The starting design is a 72-residue minibinder that lays two helices, a loop and the beginning of a third helix against a LytTR family transcriptional regulator from Bacteroidota, or possibly one domain of it. Every structure and outcome here is computed, and none rests on a binding measurement.

Target sequence: MYTFNNQEFLLFKKLEYIESVCDPDQFFRMNRQMLINRLAILSFEPYFNRKIVLQLKINLDEAAVVSRLKVSPFKDWLES

Starting binder sequence: PSAAEQRAVSGRLFSLADRIERVHRRVRRGELSPEEGRRQLRRIKRRIQAILNRYPGYVVSPRAALEAQQQQ

Folding the sequences together gives this model.
């Protein structure tokens, strides 16, 4: 069951609009809060709960975590 | 792009997404015809696409960015 408040849910919906327009070969929706360009990724490593954390070339101030359900699609996307 | 540029680009994209939601609402309320709504949506989506085509960074919701900074 969702624990997010209404404002957060509206922001996820807005990111969904942005995702629907982007080039899926270039951008990946790694979690509910982040959409990332392939070019921004420096490296990635295992993270708690079978997730992945990314290191980004441009901004290291934020944790860039691939959600558990997105890990396999993420790896497929990187190899494509 | 710098951290400041990444935040500015994300903000611009979310403002455009706000406009998409407003168009959907106006069509549901009958304030815009479906055809006029589709025209406005196409214009907004082209603007989003143009920004994304030139942007090598990432897009994050404003709330998620604030929470990530507090956890550092």
């Amino acid at each position: 069951m969702y624990t997010f408040n209404n404002q957060e849910f509206l922001l996820f919906k807005k990111l969904e609009y942005i995702e629907s327009v982007c080039d899926p070969d270039q951008f990946f929706r790694m979690n509910r809060q982040m959409l990332i360009n392939r070019l921004a990724i420096l490296s990635f490593e295992p993270y708690f709960n079978r997730k992945i954390v990314l290191q980004l070339k441009i901004n290291l101030d934020e944790a860039a975590v691939v959600s558990r359900l997105k890990v396999s699609p993420f790896k497929d996307w990187l190899e494509s | 792009p710098s951290a400041a540029e990444q935040r500015a680009v994300s903000g611009r994209l979310f403002s455009l997404a706000d406009r998409i939601e407003r168009v959907h609402r106006r069509v549901r309320r009958g304030e815009l015809s479906p055809e006029e709504g589709r025209r406005q949506l196409r214009r907004i989506k082209r603007r989003i696409q143009a920004i994304l085509n030139r942007y090598p960074g990432y897009v994050v919701s404003p709330r998620a960015a604030l929470e990530a900074q507090q956890q550092q």

The binder's first helix lies along the target helix bearing Leu11, Lys14, Leu15, Tyr17 and Ile18, while its second covers target Val21, Cys22 and Phe27. The following loop makes backbone hydrogen bonds along the target's Gln33 to Asn37 stretch. Each candidate carries substitutions in the best binder so far, called the incumbent.

The first candidate changes Asp18 to Leu, Ile20 to Leu and Leu52 to Gln. Asp18 forms a salt bridge with target Lys14, Ile20 rests on target Tyr17, and Leu52 meets target Cys22 and Phe27. The candidate ranks far worse, and the model cannot place it reliably. Removing a charge pair and putting an amide on a nonpolar patch are both plausible costs.

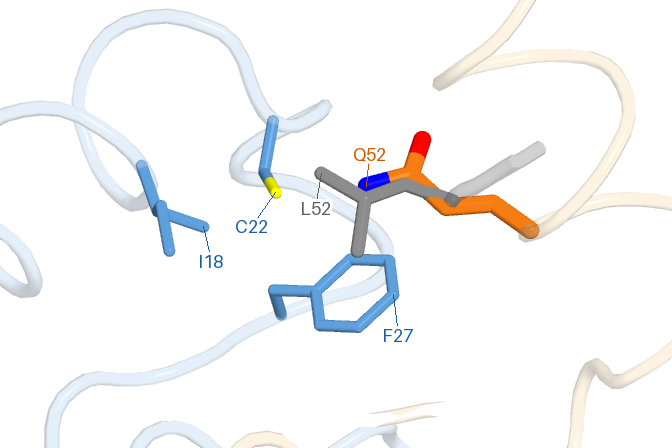
Leu52 to Gln near target Ile18, Cys22 and Phe27, with the old side chain gray, the new one orange and the target's residues blue. These views use one predicted model apiece and draw its polar contacts as dashes; the text counts only contacts that most of the models share.

Next come Glu21 to Arg and Arg63 to Lys. Glu21 pairs with target Lys13 and hydrogen-bonds to target Tyr17, whereas Arg63 only grazes target Glu8. The modelled interaction gets weaker. The binder shifts, bringing Arg21 against target Leu10 and Tyr17 and Lys63 against target Glu62. Reversing the charge near target Lys13 may be responsible.

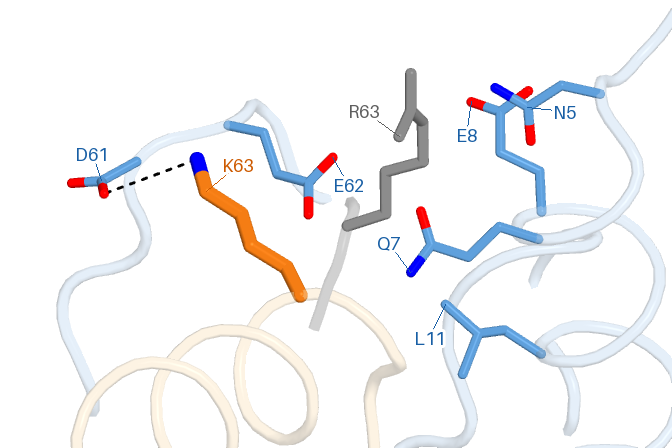
Arg63 to Lys, shown with target Asn5, Gln7, Glu8, Leu11, Asp61 and Glu62.

Another candidate combines Phe14 to Thr, Ile20 to Leu and Ala65 to Gln. Phe14 nestles among target Leu11, Lys14, Leu15 and Ile18, Ile20 touches target Tyr17, and Ala65 has no consistent partner. By the model, this binder is far less likely to bind, and no dependable pose emerges. Threonine is probably too small and polar to replace the ring, though the other substitutions may contribute.

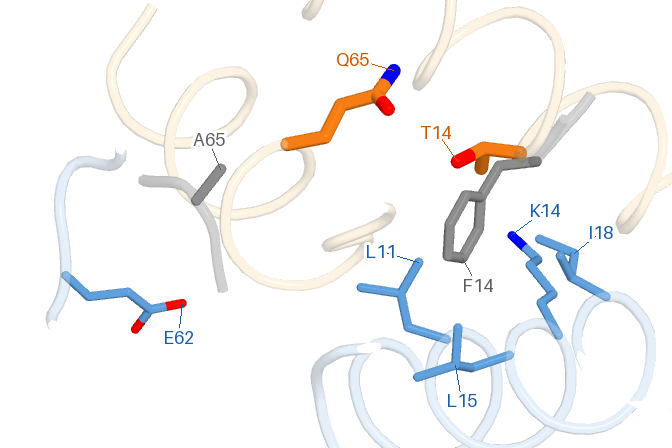
Phe14 to Thr and Ala65 to Gln, with target Leu11, Lys14, Leu15, Ile18 and Glu62.

Now take Gln49 to Leu, Tyr58 to Phe and Ala64 to Glu. Gln49 brushes target Val21, Tyr58 lies against target Met34, Ile36 and Leu56, and Ala64 makes no lasting contact. The combination underperforms in silico. In a shifted pose, Leu49 settles on target Val21, but Phe58 and Glu64 only skim target Asn37 and Leu60, respectively. The lost packing at binder position 58 may matter, as may the added charge.

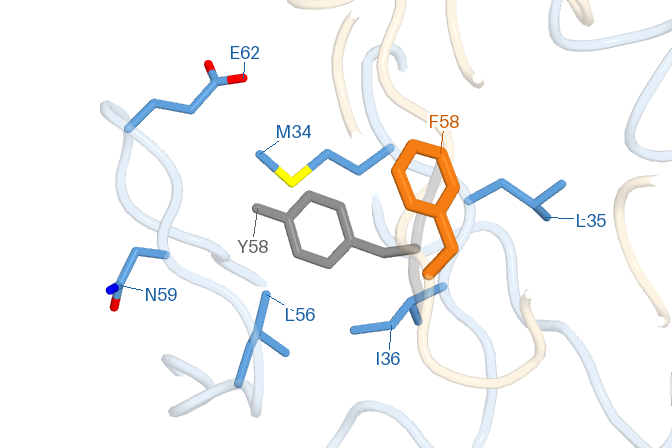
Tyr58 to Phe among target Met34, Leu35, Ile36, Leu56, Asn59 and Glu62.

Gln49 to Leu, at the edge of target Val21, is then paired with Pro62 to Ile, where the third helix begins and touches target Leu11. This candidate is predicted to bind more tightly and becomes the incumbent. The pose moves, Leu49 covers target Val21, and Ile62 reaches target Leu11, Phe12, Leu15 and Gln33. Unlike proline, isoleucine has a backbone NH to donate, and a backbone hydrogen bond to target Gln33 appears. That makes Ile62 an attractive explanation, although it is not tested alone.

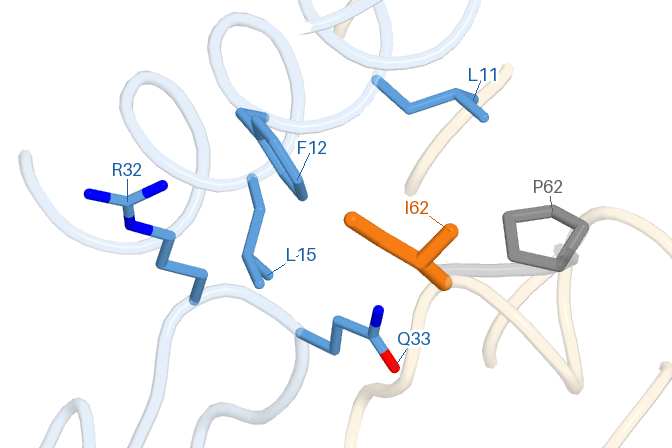
Pro62 to Ile beside target Leu11, Phe12, Leu15, Arg32 and Gln33.

The next pair is Phe14 to Tyr and Glu21 to Lys. Phe14 occupies the patch around target Leu15, and Glu21 hydrogen-bonds to target Tyr17. The modelled interaction becomes much weaker. Tyr14 loses target Leu15, and Lys21 leaves target Tyr17, barely reaching target Leu10. A hydroxyl may sit poorly in the nonpolar patch, and a positive charge may again be unwelcome near target Lys13.

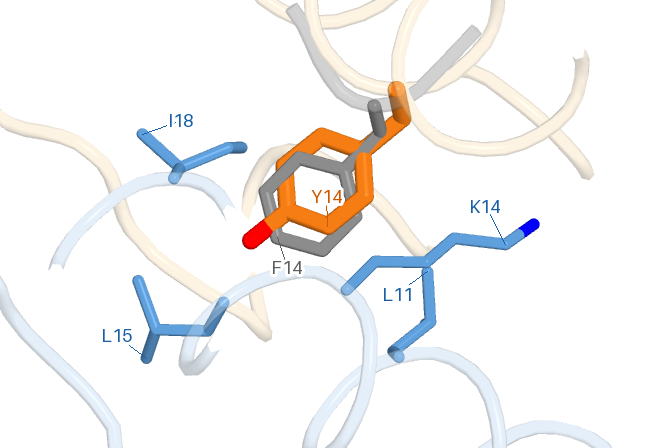
Phe14 to Tyr, with target Leu11, Lys14, Leu15 and Ile18.

In the second helix, a candidate changes Ile48 to Val and Leu52 to Phe, whose old side chains touch target Val21 and Phe27, respectively. It ranks worse. Val48 keeps its partner and Phe52 adds target Cys22, but binder Phe14 loses target Leu15, and the binder's N-terminal end loses target Ile58 and Leu60. The local gain may come at the expense of fit elsewhere.

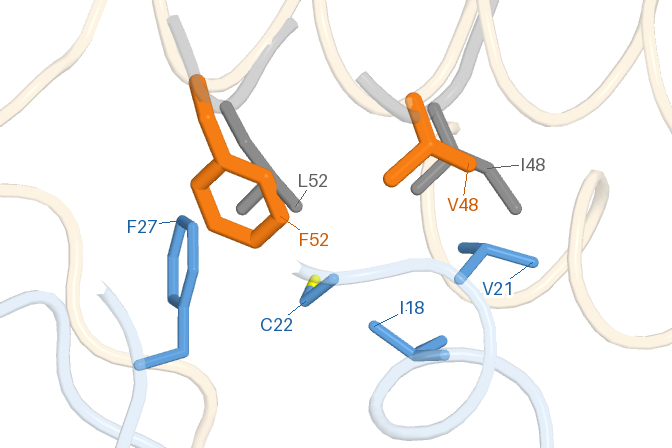
Leu52 to Phe and Ile48 to Val, with target Ile18, Val21, Cys22 and Phe27.

Lys45 to Arg alters another residue lying against target Val21. Predicted binding is essentially unchanged, so the incumbent stays. Arginine makes the same contact, suggesting that either long side chain can cover this spot.

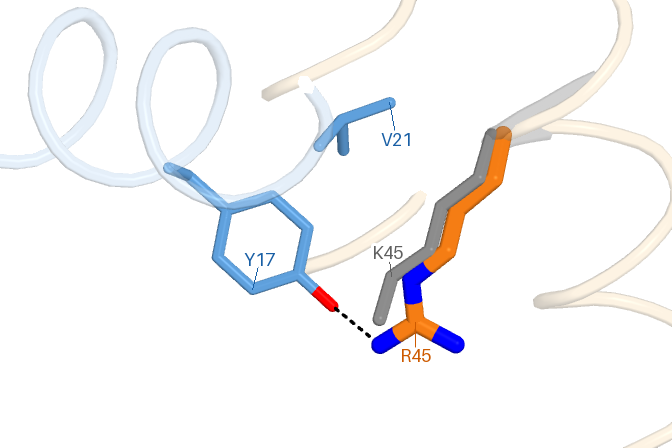
Lys45 to Arg near target Tyr17 and Val21.

Gln6 to Asn shortens a first-helix residue that touches target Leu60. The candidate outperforms the incumbent in silico and replaces it. Asn6 lies against target Ile58 instead. Elsewhere, binder Leu13 regains target Ile18, Glu21 recovers its salt bridge to target Lys13, and the Pro56 backbone bonds to target Asn37. This lone substitution earns the credit, perhaps because the shorter amide lets the binder seat better.

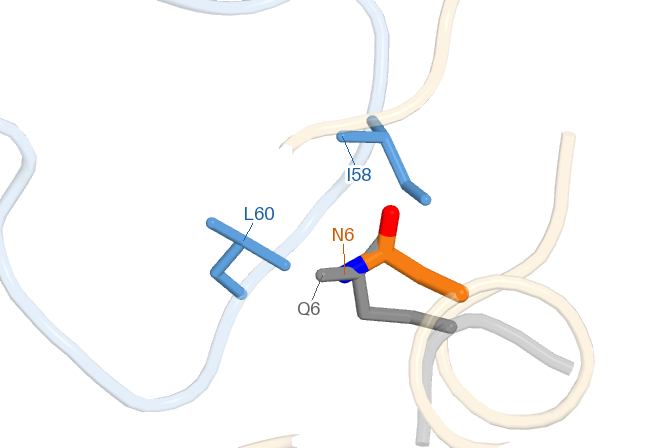
Gln6 to Asn beside target Ile58 and Leu60.

Consider Leu13 to Ile, Asp18 to Gln and Ile48 to Phe, at residues touching target Ile18, Lys14 and Val21, respectively. Predicted binding is much weaker. Ile13 holds its contact and Phe48 extends to target Ile18, but neutral Gln18 gives up the salt bridge, and binder Glu21 and His24 lose their contacts with target Tyr17. Lost charge pairing and crowding by the new ring are both possible causes.

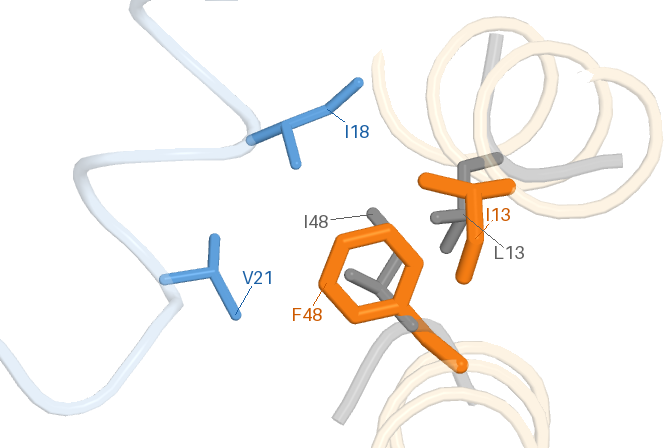
Ile48 to Phe and Leu13 to Ile, with target Ile18 and Val21.

Ala3 to Pro, His24 to Lys and Tyr58 to Ala arrive together. Ala3 grazes target Ile58 and Asn59, His24 rests on target Tyr17, and Tyr58 now leans on target Ile58. The model finds this candidate more likely to bind, and all three substitutions carry forward. Each new residue makes only glancing contact: Pro3 with target Asn59, Lys24 with target Tyr17, and Ala58 with target Asn37 and Ala40. The contacts do not explain the gain.

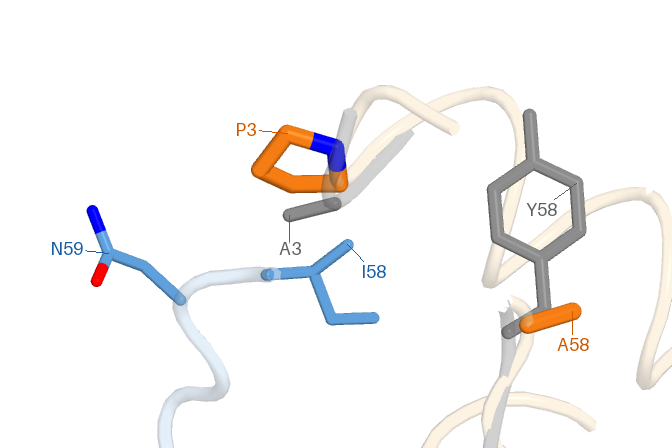
Tyr58 to Ala and Ala3 to Pro near target Ile58 and Asn59.

Leu13 to Glu and Glu21 to Leu exchange a nonpolar residue on target Ile18 with an acid bonded to target Tyr17. The result ranks far worse. Glu13 still meets target Ile18, while Leu21 lies against target Lys14 and Tyr17 without the hydrogen bond. A carboxylate pressed against isoleucine is likely costly, though the two effects cannot be separated.

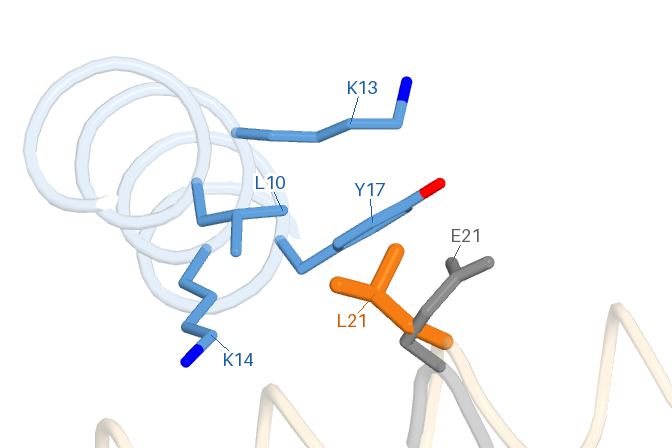
Glu21 to Leu among target Leu10, Lys13, Lys14 and Tyr17.

A further candidate makes Asn6 to Gln, Ala58 to Tyr and Ile62 to Gln. Asn6 touches target Ile58, Ala58 skims target Asn37 and Ala40, and Ile62 meets target Leu11, Phe12 and Gln33. It underperforms by a wide margin in silico. Gln6 and Tyr58 both reach target Ile58, and Gln62 keeps the backbone bond but loses target Phe12. Nonpolar bulk at binder position 62 may therefore matter, but the earlier gain from Asn6 is also undone.

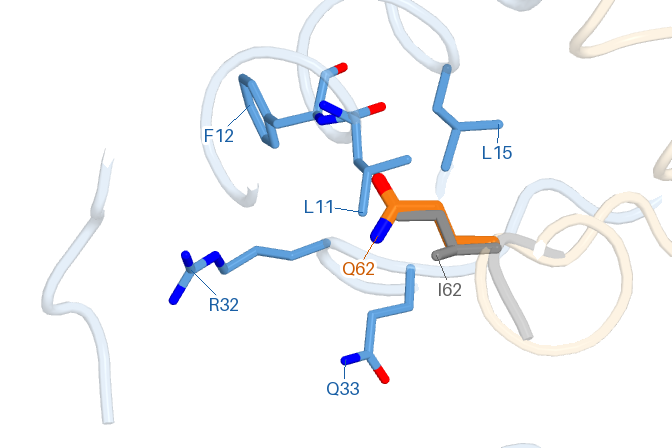
Ile62 to Gln beside target Leu11, Phe12, Leu15, Arg32 and Gln33.

Leu49 to Asn puts an amide in place of a side chain covering target Val21. The candidate ranks about level with the incumbent, which is retained. Asn49 hydrogen-bonds to the backbone of that same valine, apparently a fair trade for the packing.

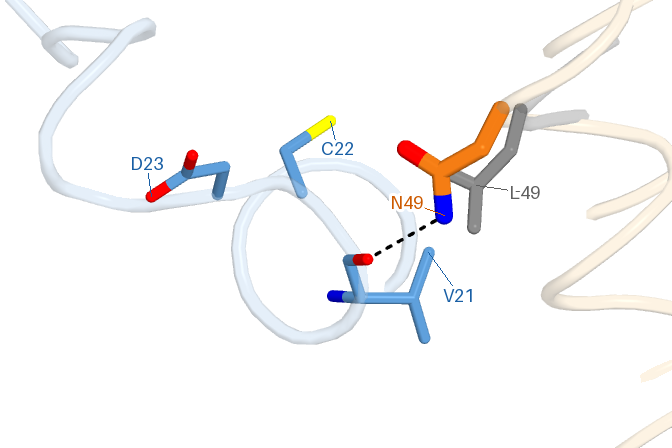
Leu49 to Asn near target Val21, Cys22 and Asp23.

Glu21 to Tyr and Leu66 to Val alter the hydrogen-bond partner of target Tyr17 and a third-helix neighbor of target Leu11. The modelled interaction holds about steady, and neither substitution is kept. Tyr21 lies against target Leu10 and Tyr17, and Val66 still touches target Leu11. The glutamate's hydrogen bond thus seems replaceable, perhaps by aromatic packing.

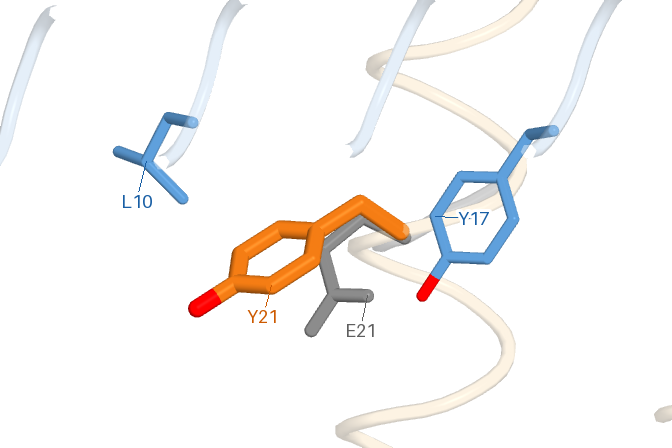
Glu21 to Tyr with target Leu10 and Tyr17.

Then come Pro1 to Tyr, Leu52 to Met and Val60 to Trp. The old side chains touch target Ile58, Phe27 and Leu15, respectively, and Val60 also pairs with the backbone of target Leu35. This binder is predicted to bind far more weakly. Tyr1 keeps its partner, Met52 adds target Ile18 and Cys22, and Trp60 retains the backbone bond but leaves target Leu15 for Leu35. Binder Glu21 and Pro56 lose their hydrogen bonds, so the added bulk may disturb the seating.

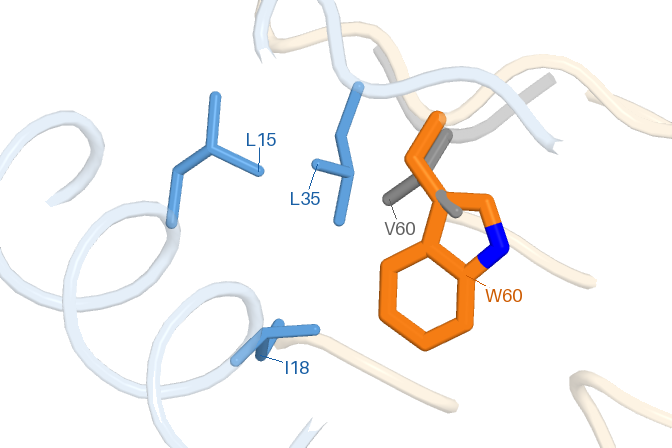
Val60 to Trp near target Leu15, Ile18 and Leu35.

The best design overall carries Pro3, Asn6, Lys24, Leu49, Ala58 and Ile62. It ranks far better than the start, and its interface is predicted with confidence.

Final binder sequence: PSPAENRAVSGRLFSLADRIERVKRRVRRGELSPEEGRRQLRRIKRRILAILNRYPGAVVSIRAALEAQQQQ

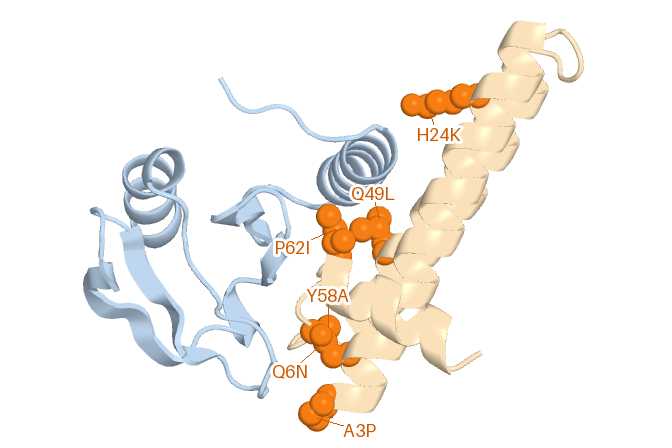
The final complex, with the target pale blue, the binder pale orange and the side chains that differ from the start as orange spheres.

For this target, the predictions favor well-fitted nonpolar side chains over Leu11, Phe12, Leu15, Ile18, Val21 and Phe27. The binder supplies them through Leu13, Phe14, Ile48, Leu52, Val60 and Ile62, with backbone hydrogen bonds from positions 56, 60 and 62 to target Asn37, Leu35 and Gln33. They also favor keeping binder Asp18 opposite target Lys14, and asparagine over glutamine at binder position 6, the only gain traced to a single substitution. There is latitude elsewhere in the binder: position 21 accepts glutamate or tyrosine, 45 lysine or arginine, and 49 leucine or asparagine, while 58 needs no large side chain.

The predictions disfavor binders with polar groups at positions 13, 14, 52 or 62, a positive charge at 21, or bulky rings at 48, 52 or 60. These warnings come from combined substitutions, so each is tentative. Across them, extra contacts at one site are a poor guide unless the rest of the interface stays in place.